A tryptophan, flanked by two methionines on one side and a histidine on the other, marked the site on bacterial dihydrofolate reductase where a nanobody was modelled to bind. All structures and outcomes described here were computed predictions, judged at the interface, and none was measured.

The target sequence was: MNISLIAAMGKNRVIGKDNKMMWHLPLEFKHFKELTTGHCIVLGRKNYESIGRLLPNRTNIIVTRNKDYHVEGAIIVNSLEAAIDYAKTHDEKELFITGGGEIYRQALLKAKKIYLTEVDFDEPGDVYFPQIDETQYSIKKLKEEPASEKNPLAWKAYLLERR

The starting nanobody, numbered sequentially rather than by an antibody scheme, was: QVQLVESGGALVQPGGSLRLSCAASGFTVSSGAMRWYRQAPGKEREWVAGMGYYEDYTSYEDSVKGRFTISRDDARNTVYLQMNSLKPEDTAVYYCNVVYRREYWGQGTQVTVSS

At the outset, the binder's CDR1 loop lay against target W23, H24 and E149. CDR2 reached target M21, F29 and I51, while CDR3 met target M22 and P152. Each round altered the best design so far, called the reference, and was compared with it.

Bearing the V99Y substitution in CDR3, the binder of round 1 was predicted to bind more strongly. Valine had rested against target M22, and tyrosine kept that contact while also reaching target F121. The added nonpolar contact probably outweighed the loss of packing between binder A33 and target W23. This variant became the reference.

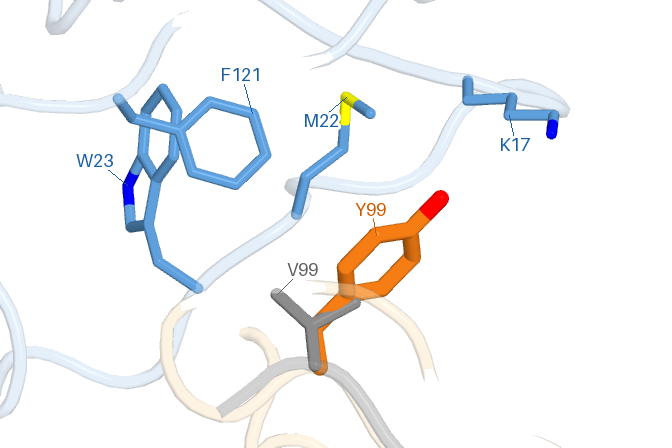
V99Y is shown near target M22, W23 and F121, with the old side chain gray, the new one orange and target residues blue. The close-ups each come from a single predicted structure, whose polar contacts are dashed; a bond that most other predictions lack is treated as absent in the text.

In round 2, the predicted effect of Y54F, Y57P and T58D in CDR2, together with Y99I, was severely detrimental. In the reference, binder Y54 had lain against target F29, F32, I51 and L55 and hydrogen-bonded to target R58. Binder Y57 had met target I51 and R53, whereas T58 made only glancing contact. The variant could not be placed reliably, so no single substitution could be blamed, and none was kept.

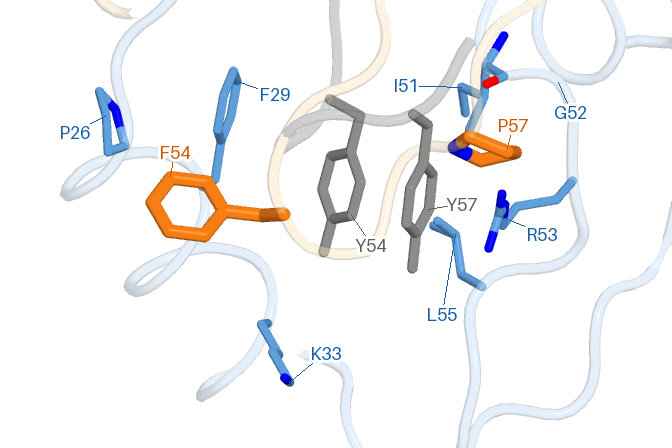
Y54F and Y57P are overlaid on the earlier pose, near target F29, I51, R53 and L55.

Round 3 paired S31Y in CDR1 with Y53H in CDR2, and predicted binding improved. Position 31 exchanged a hydrogen bond to the backbone of target E149 for packing against E149 and K150, whose side-chain carbons can support an aromatic ring. Binder H53 stayed against target K20 and added a hydrogen bond to the backbone of M21.

Elsewhere, binder A33 regained target W23, and binder R35 formed a salt bridge with target D18 and a hydrogen bond to the backbone of K17. Binder T28 lost its bond to target E149. Both substitutions were carried forward, their separate contributions unknown.

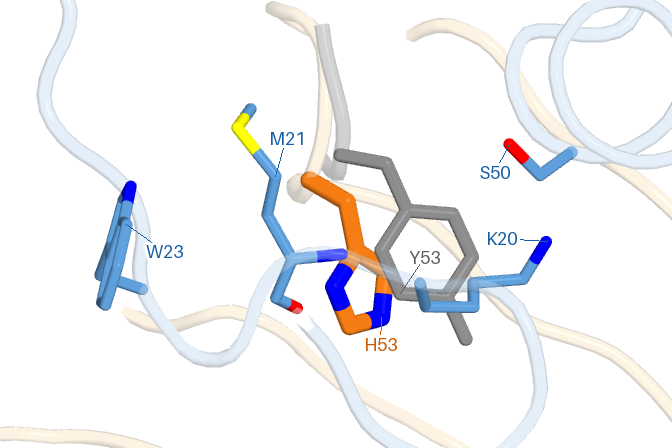
Y53H is shown with target K20, M21, W23 and S50.

As a result of A33L in CDR1 and Y57P, predicted affinity decreased in round 4. Leucine touched target M21 as well as W23, but proline kept only target R53 and gave up I51. The binder shifted, and its R35 and Y37 lost their polar contacts in the region of target K17 and D18. New contacts through binder T28 and E55 apparently did not compensate, and the reference stood.

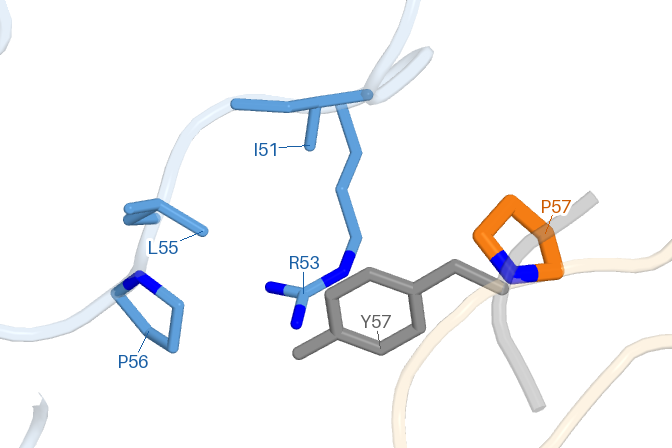
Y57P is shown with target I51, R53, L55 and P56.

In round 5, the variant combining A33L, H53Y, D56F and Y57P was modelled to bind more tightly than the reference. Binder D56 had lacked a steady partner, whereas phenylalanine settled against the hydrophobic target residues F29, I51 and L55. In a shifted pose, binder L33 met target M21, W23 and H24, binder Y53 met target M21 and H24, and binder P57 lay on target G52 and R53. Binder Y54 gained target H24 and L25, although the polar contacts with target K17 and D18 were again lost.

Because A33L and Y57P had fared worse as a pair, the difference lay with D56F, H53Y or both. Plausibly, phenylalanine covered the surface of target I51 that proline had vacated. All four substitutions were retained.

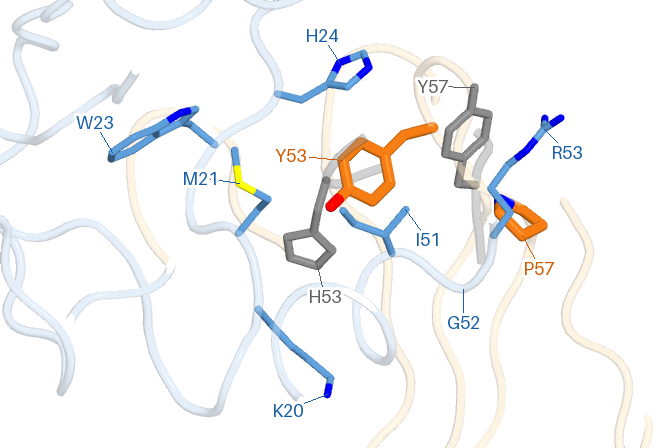
Y57P and H53Y are shown with target M21, H24, I51, G52 and R53.

R35Y with Y54T, tried in round 6, was likely a setback. Tyrosine at CDR1 position 35 reproduced arginine's contacts with target K20 and the M21 backbone. Threonine, however, found no steady partner where binder Y54 had touched target H24, L25, P26 and F29. Losing this largely nonpolar packing may have been the cost, although neighbouring contacts also rearranged. Neither change was kept.

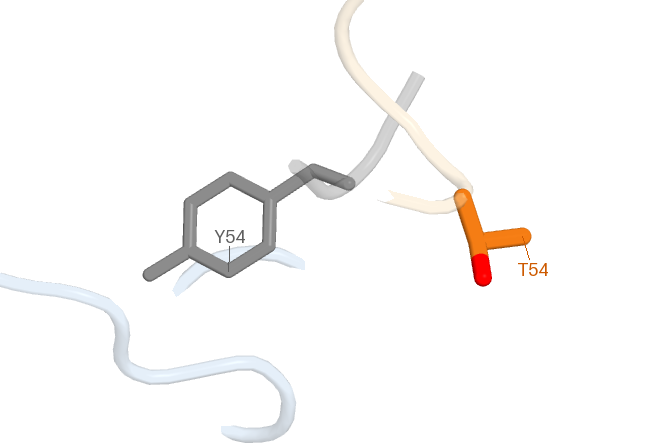
Y54T is shown with the old binder overlaid on the new pose.

With Y100T alone in CDR3, the binder of round 7 was predicted to bind far less strongly. Tyrosine had rested on target P152 and hydrogen-bonded to the backbone of E149. No dependable pose emerged for the variant, but aromatic rings pack well against proline, and threonine was probably too short to serve both roles. Y100 stayed.

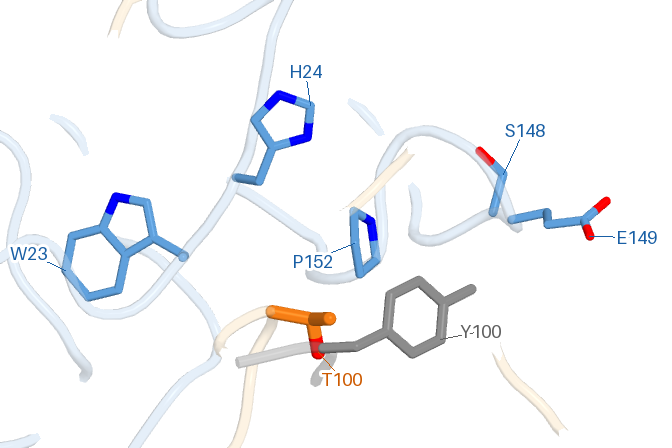
Y100T is overlaid on the earlier pose, near target S148, E149 and P152.

The computed effect of E55W in CDR2, in round 8, was strongly detrimental. Glutamate had formed salt bridges with target K33 and R58. Tryptophan preserved contact with target F29 and a backbone hydrogen bond to target R53, and reached target L55, but could not pair with either charge. Binder Y54 and F56 also lost contacts. This basic edge of the site seemed to prefer an acid to a bulky ring, and E55 remained.

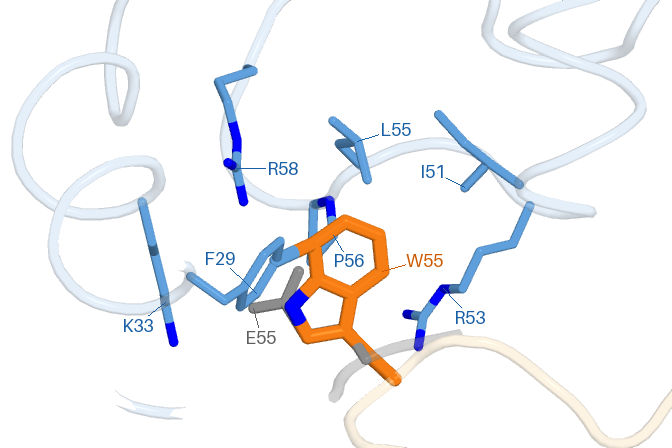
E55W is shown with target F29, K33, R53, L55 and R58.

Round 9 introduced L33Y and Y53W, and predicted binding weakened greatly. Position 33 kept target M21 but lost W23 and H24, while the new tryptophan added target P26. Binder Y54 lost target H24 and its bond to the L25 backbone, and binder R35 left target K20. The two enlarged side chains may have crowded the same target loop, and both were discarded.

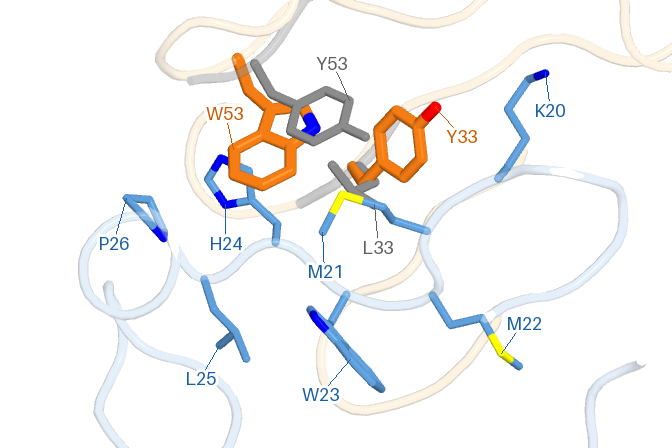
Y53W and L33Y are shown along the target stretch from K20 to P26.

After S30A in CDR1, in round 10, predicted affinity held about level. Serine and alanine both merely grazed target H24, suggesting that the hydroxyl contributed little in this pose. The reference kept its serine.

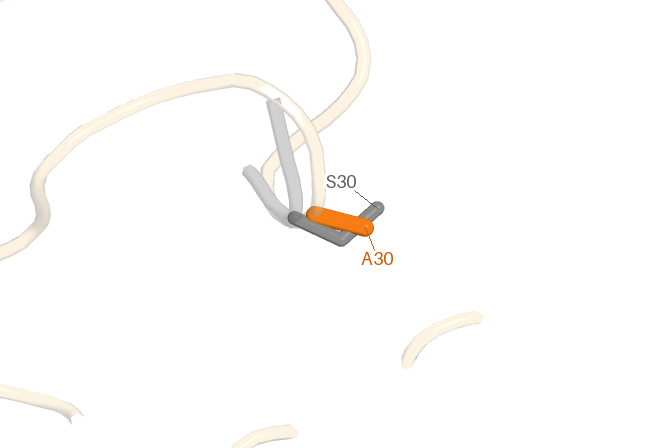
S30A is shown with no target residue close enough to be drawn.

In round 11, the variant with T28R in CDR1 and Y54V was predicted to form a tighter complex. Arginine only brushed target E149, to which threonine had hydrogen-bonded. Valine kept target P26 and F29 but released H24 and L25. Its neighbour, binder Y53, took over the hydrogen bond to the target L25 backbone and gained target W23 and F29, while binder E55 lost its backbone bond to target R53.

A small nonpolar residue at position 54 may have made room for Y53 while preserving packing that the more polar threonine of round 6 had not. Neither substitution was tested alone, and both entered the reference.

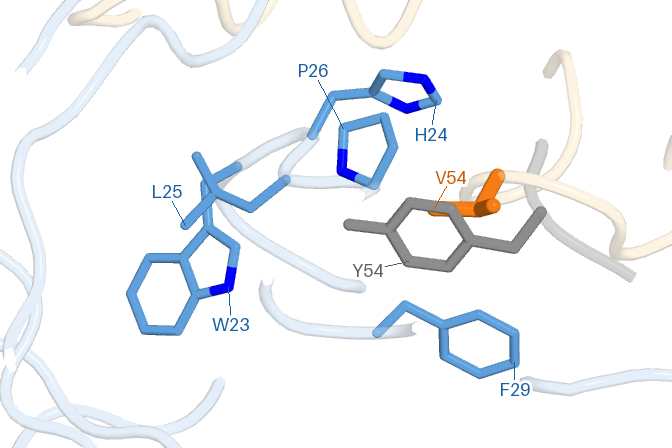
Y54V is shown with target W23, H24, L25, P26 and F29.

The CDR1 pair G32Q and L33I, in round 12, was likely a major setback. Binder G32 had skimmed target H24, and binder L33 had rested on target M21. Replacing glycine or moving a branch nearer the backbone could have strained the loop, but without a reliable pose this remained conjecture. The pair was dropped.

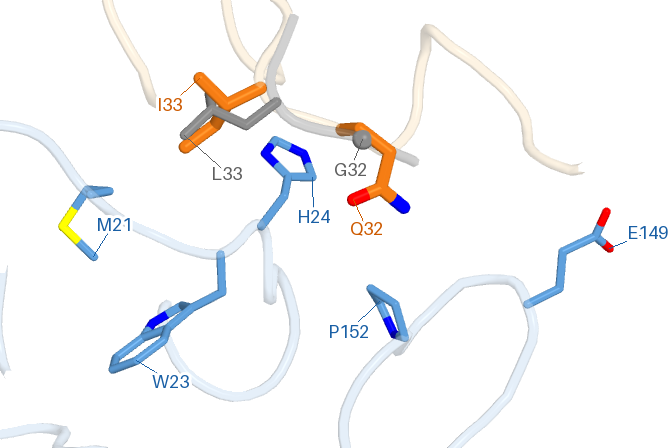
L33I and G32Q are overlaid on the earlier pose, near target M21, W23 and H24.

Carrying R28E, G32F, P57N and Y100H, the binder of round 13 was expected to bind much less strongly. The changes replaced the proline lying on target G52 and R53, the tyrosine on target P152, and two lightly engaged CDR1 residues. Its placement was too uncertain to separate these effects, and the reference was unchanged.

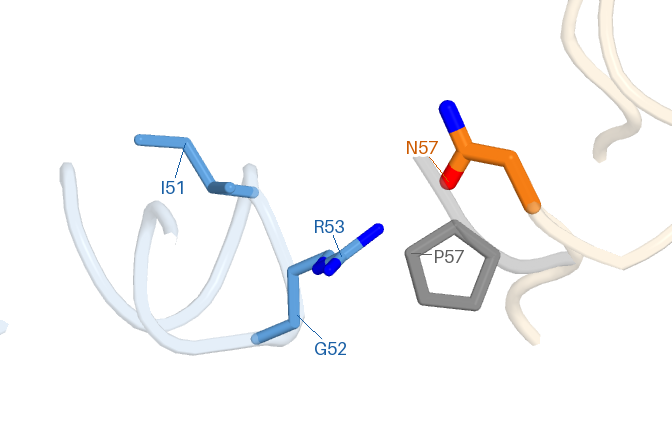
P57N is overlaid on the earlier pose, beside target I51, G52 and R53.

In round 14, the modelled effect of F56Y and the CDR3 substitution R101Y was highly unfavorable. Binder F56 had occupied the patch of target F29, I51 and L55, and binder R101 had hydrogen-bonded to the backbone at target S148 and P152. Burying a hydroxyl or removing arginine's donors could each have been costly, but no trustworthy pose distinguished them. Both were set aside.

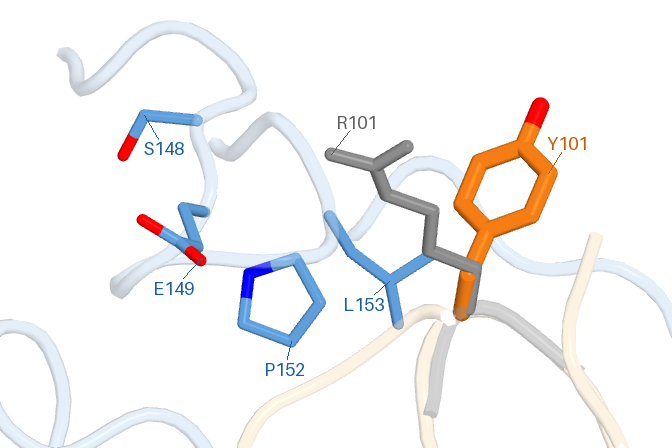
R101Y is overlaid on the earlier pose, beside target S148, E149, P152 and L153.

Round 15 combined R35K, G52K, F56Q and Y100L, and predicted binding fell sharply. The set removed aromatic rings from target F29 and P152, replaced the arginine bonded to the target M21 backbone, and put a long charged chain on a CDR2 position near target H24. The variant had no well-defined placement to reveal which mattered, and it was not retained.

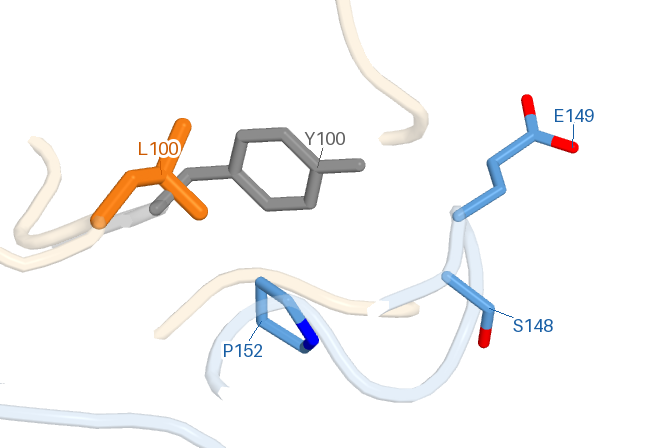
Y100L is overlaid on the earlier pose, beside target S148, E149 and P152.

As a result of Y31V, L33F, V54L and P57V, computed affinity decreased steeply in round 16. The original residues had packed across the site, from target K150 through M21 and P26 to R53. All the replacements were nonpolar, suggesting that hydrophobicity without a matching shape was insufficient, although the pose was unresolved. The reference stood.

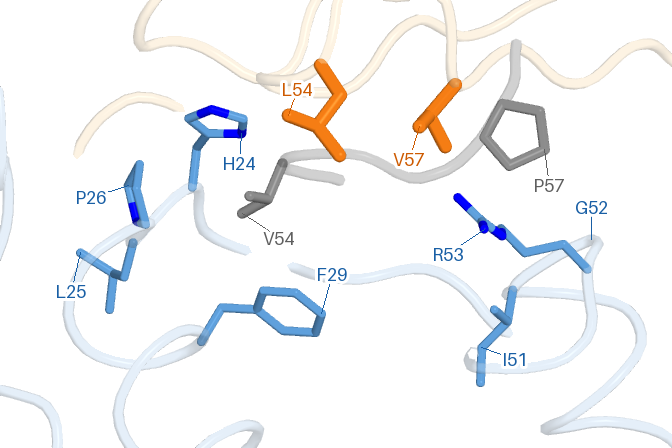
V54L and P57V are overlaid on the earlier pose, near target P26, F29, G52 and R53.

In round 17, the variant with Y31S and Y99V, both returns to starting residues, was predicted to bind far less tightly. Serine recovered its bond to the target E149 backbone but lost the packing on E149 and K150. Valine lay against target W23 and H24 instead of M22 and F121. Binder R35 and W47 also lost target K20, despite gains at binder R28 and E55. Consistent with rounds 1 and 3, the tyrosines appeared valuable, and they stayed.

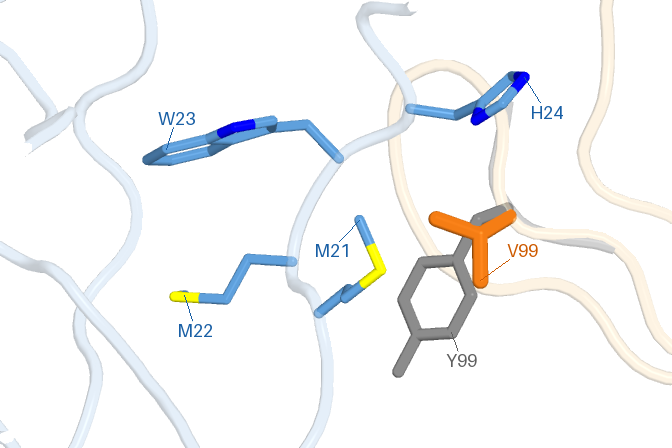
Y99V is shown near target M21, M22, W23 and H24, with the old binder overlaid on the new pose.

Y31G with G52L, in round 18, was likely a large setback. It removed the ring lying on target E149 and K150 and added bulk where binder G52 had only skirted target H24. Either could have disturbed the fit, but the complex could not be modelled with confidence, and neither was adopted.

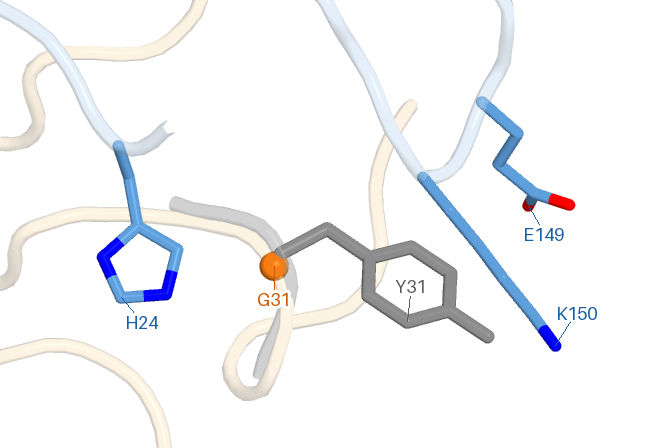
Y31G is overlaid on the earlier pose, near target H24, E149 and K150.

The best design overall was the reference from round 11, which differed from the start by T28R, S31Y, A33L, Y54V, D56F, Y57P and V99Y. Its interface was modelled with confidence, and its predicted binding was far better than that of the starting nanobody.

Its sequence was: QVQLVESGGALVQPGGSLRLSCAASGFRVSYGLMRWYRQAPGKEREWVAGMGYVEFPTSYEDSVKGRFTISRDDARNTVYLQMNSLKPEDTAVYYCNVYYRREYWGQGTQVTVSS

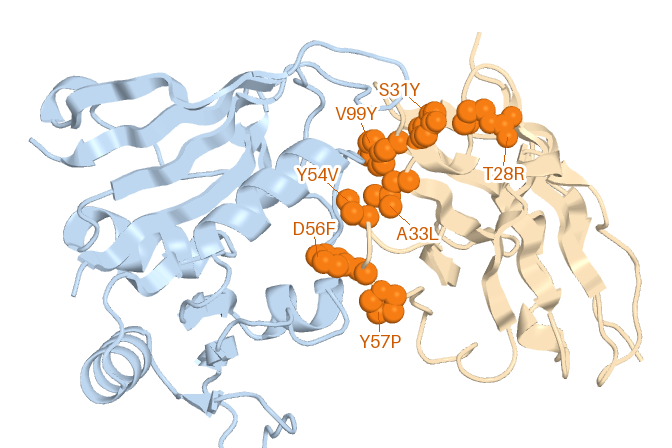
The whole final complex is shown with the target pale blue, the binder pale orange and side chains that differ from the start as orange spheres.

Against this target, the predictions favored aromatic side chains spread over several patches. The clearest cases, each tested alone, were binder Y99 on target M22 and F121, and binder Y100 on target P152 and the E149 backbone. Combined substitutions supported binder Y31 on target E149 and K150, binder Y53 along the loop around target W23, and binder F56 on target F29, I51 and L55. Compact nonpolar residues fitted between these rings at binder L33, V54 and P57, although L33 and P57 were favored only alongside Y53 and F56. The preferred polar features were an acid at binder position 55, facing target K33, and, less certainly, backbone hydrogen bonds from binder R35 and R101.

The predictions disfavored shrinking the binder's tyrosines at 31, 99 and 100, trading its acid at 55 for a bulky ring, or enlarging positions 33 and 53 together. Every variant that replaced binder G32 or G52 also fared badly, though always with other changes, so keeping those glycines was the cautious choice.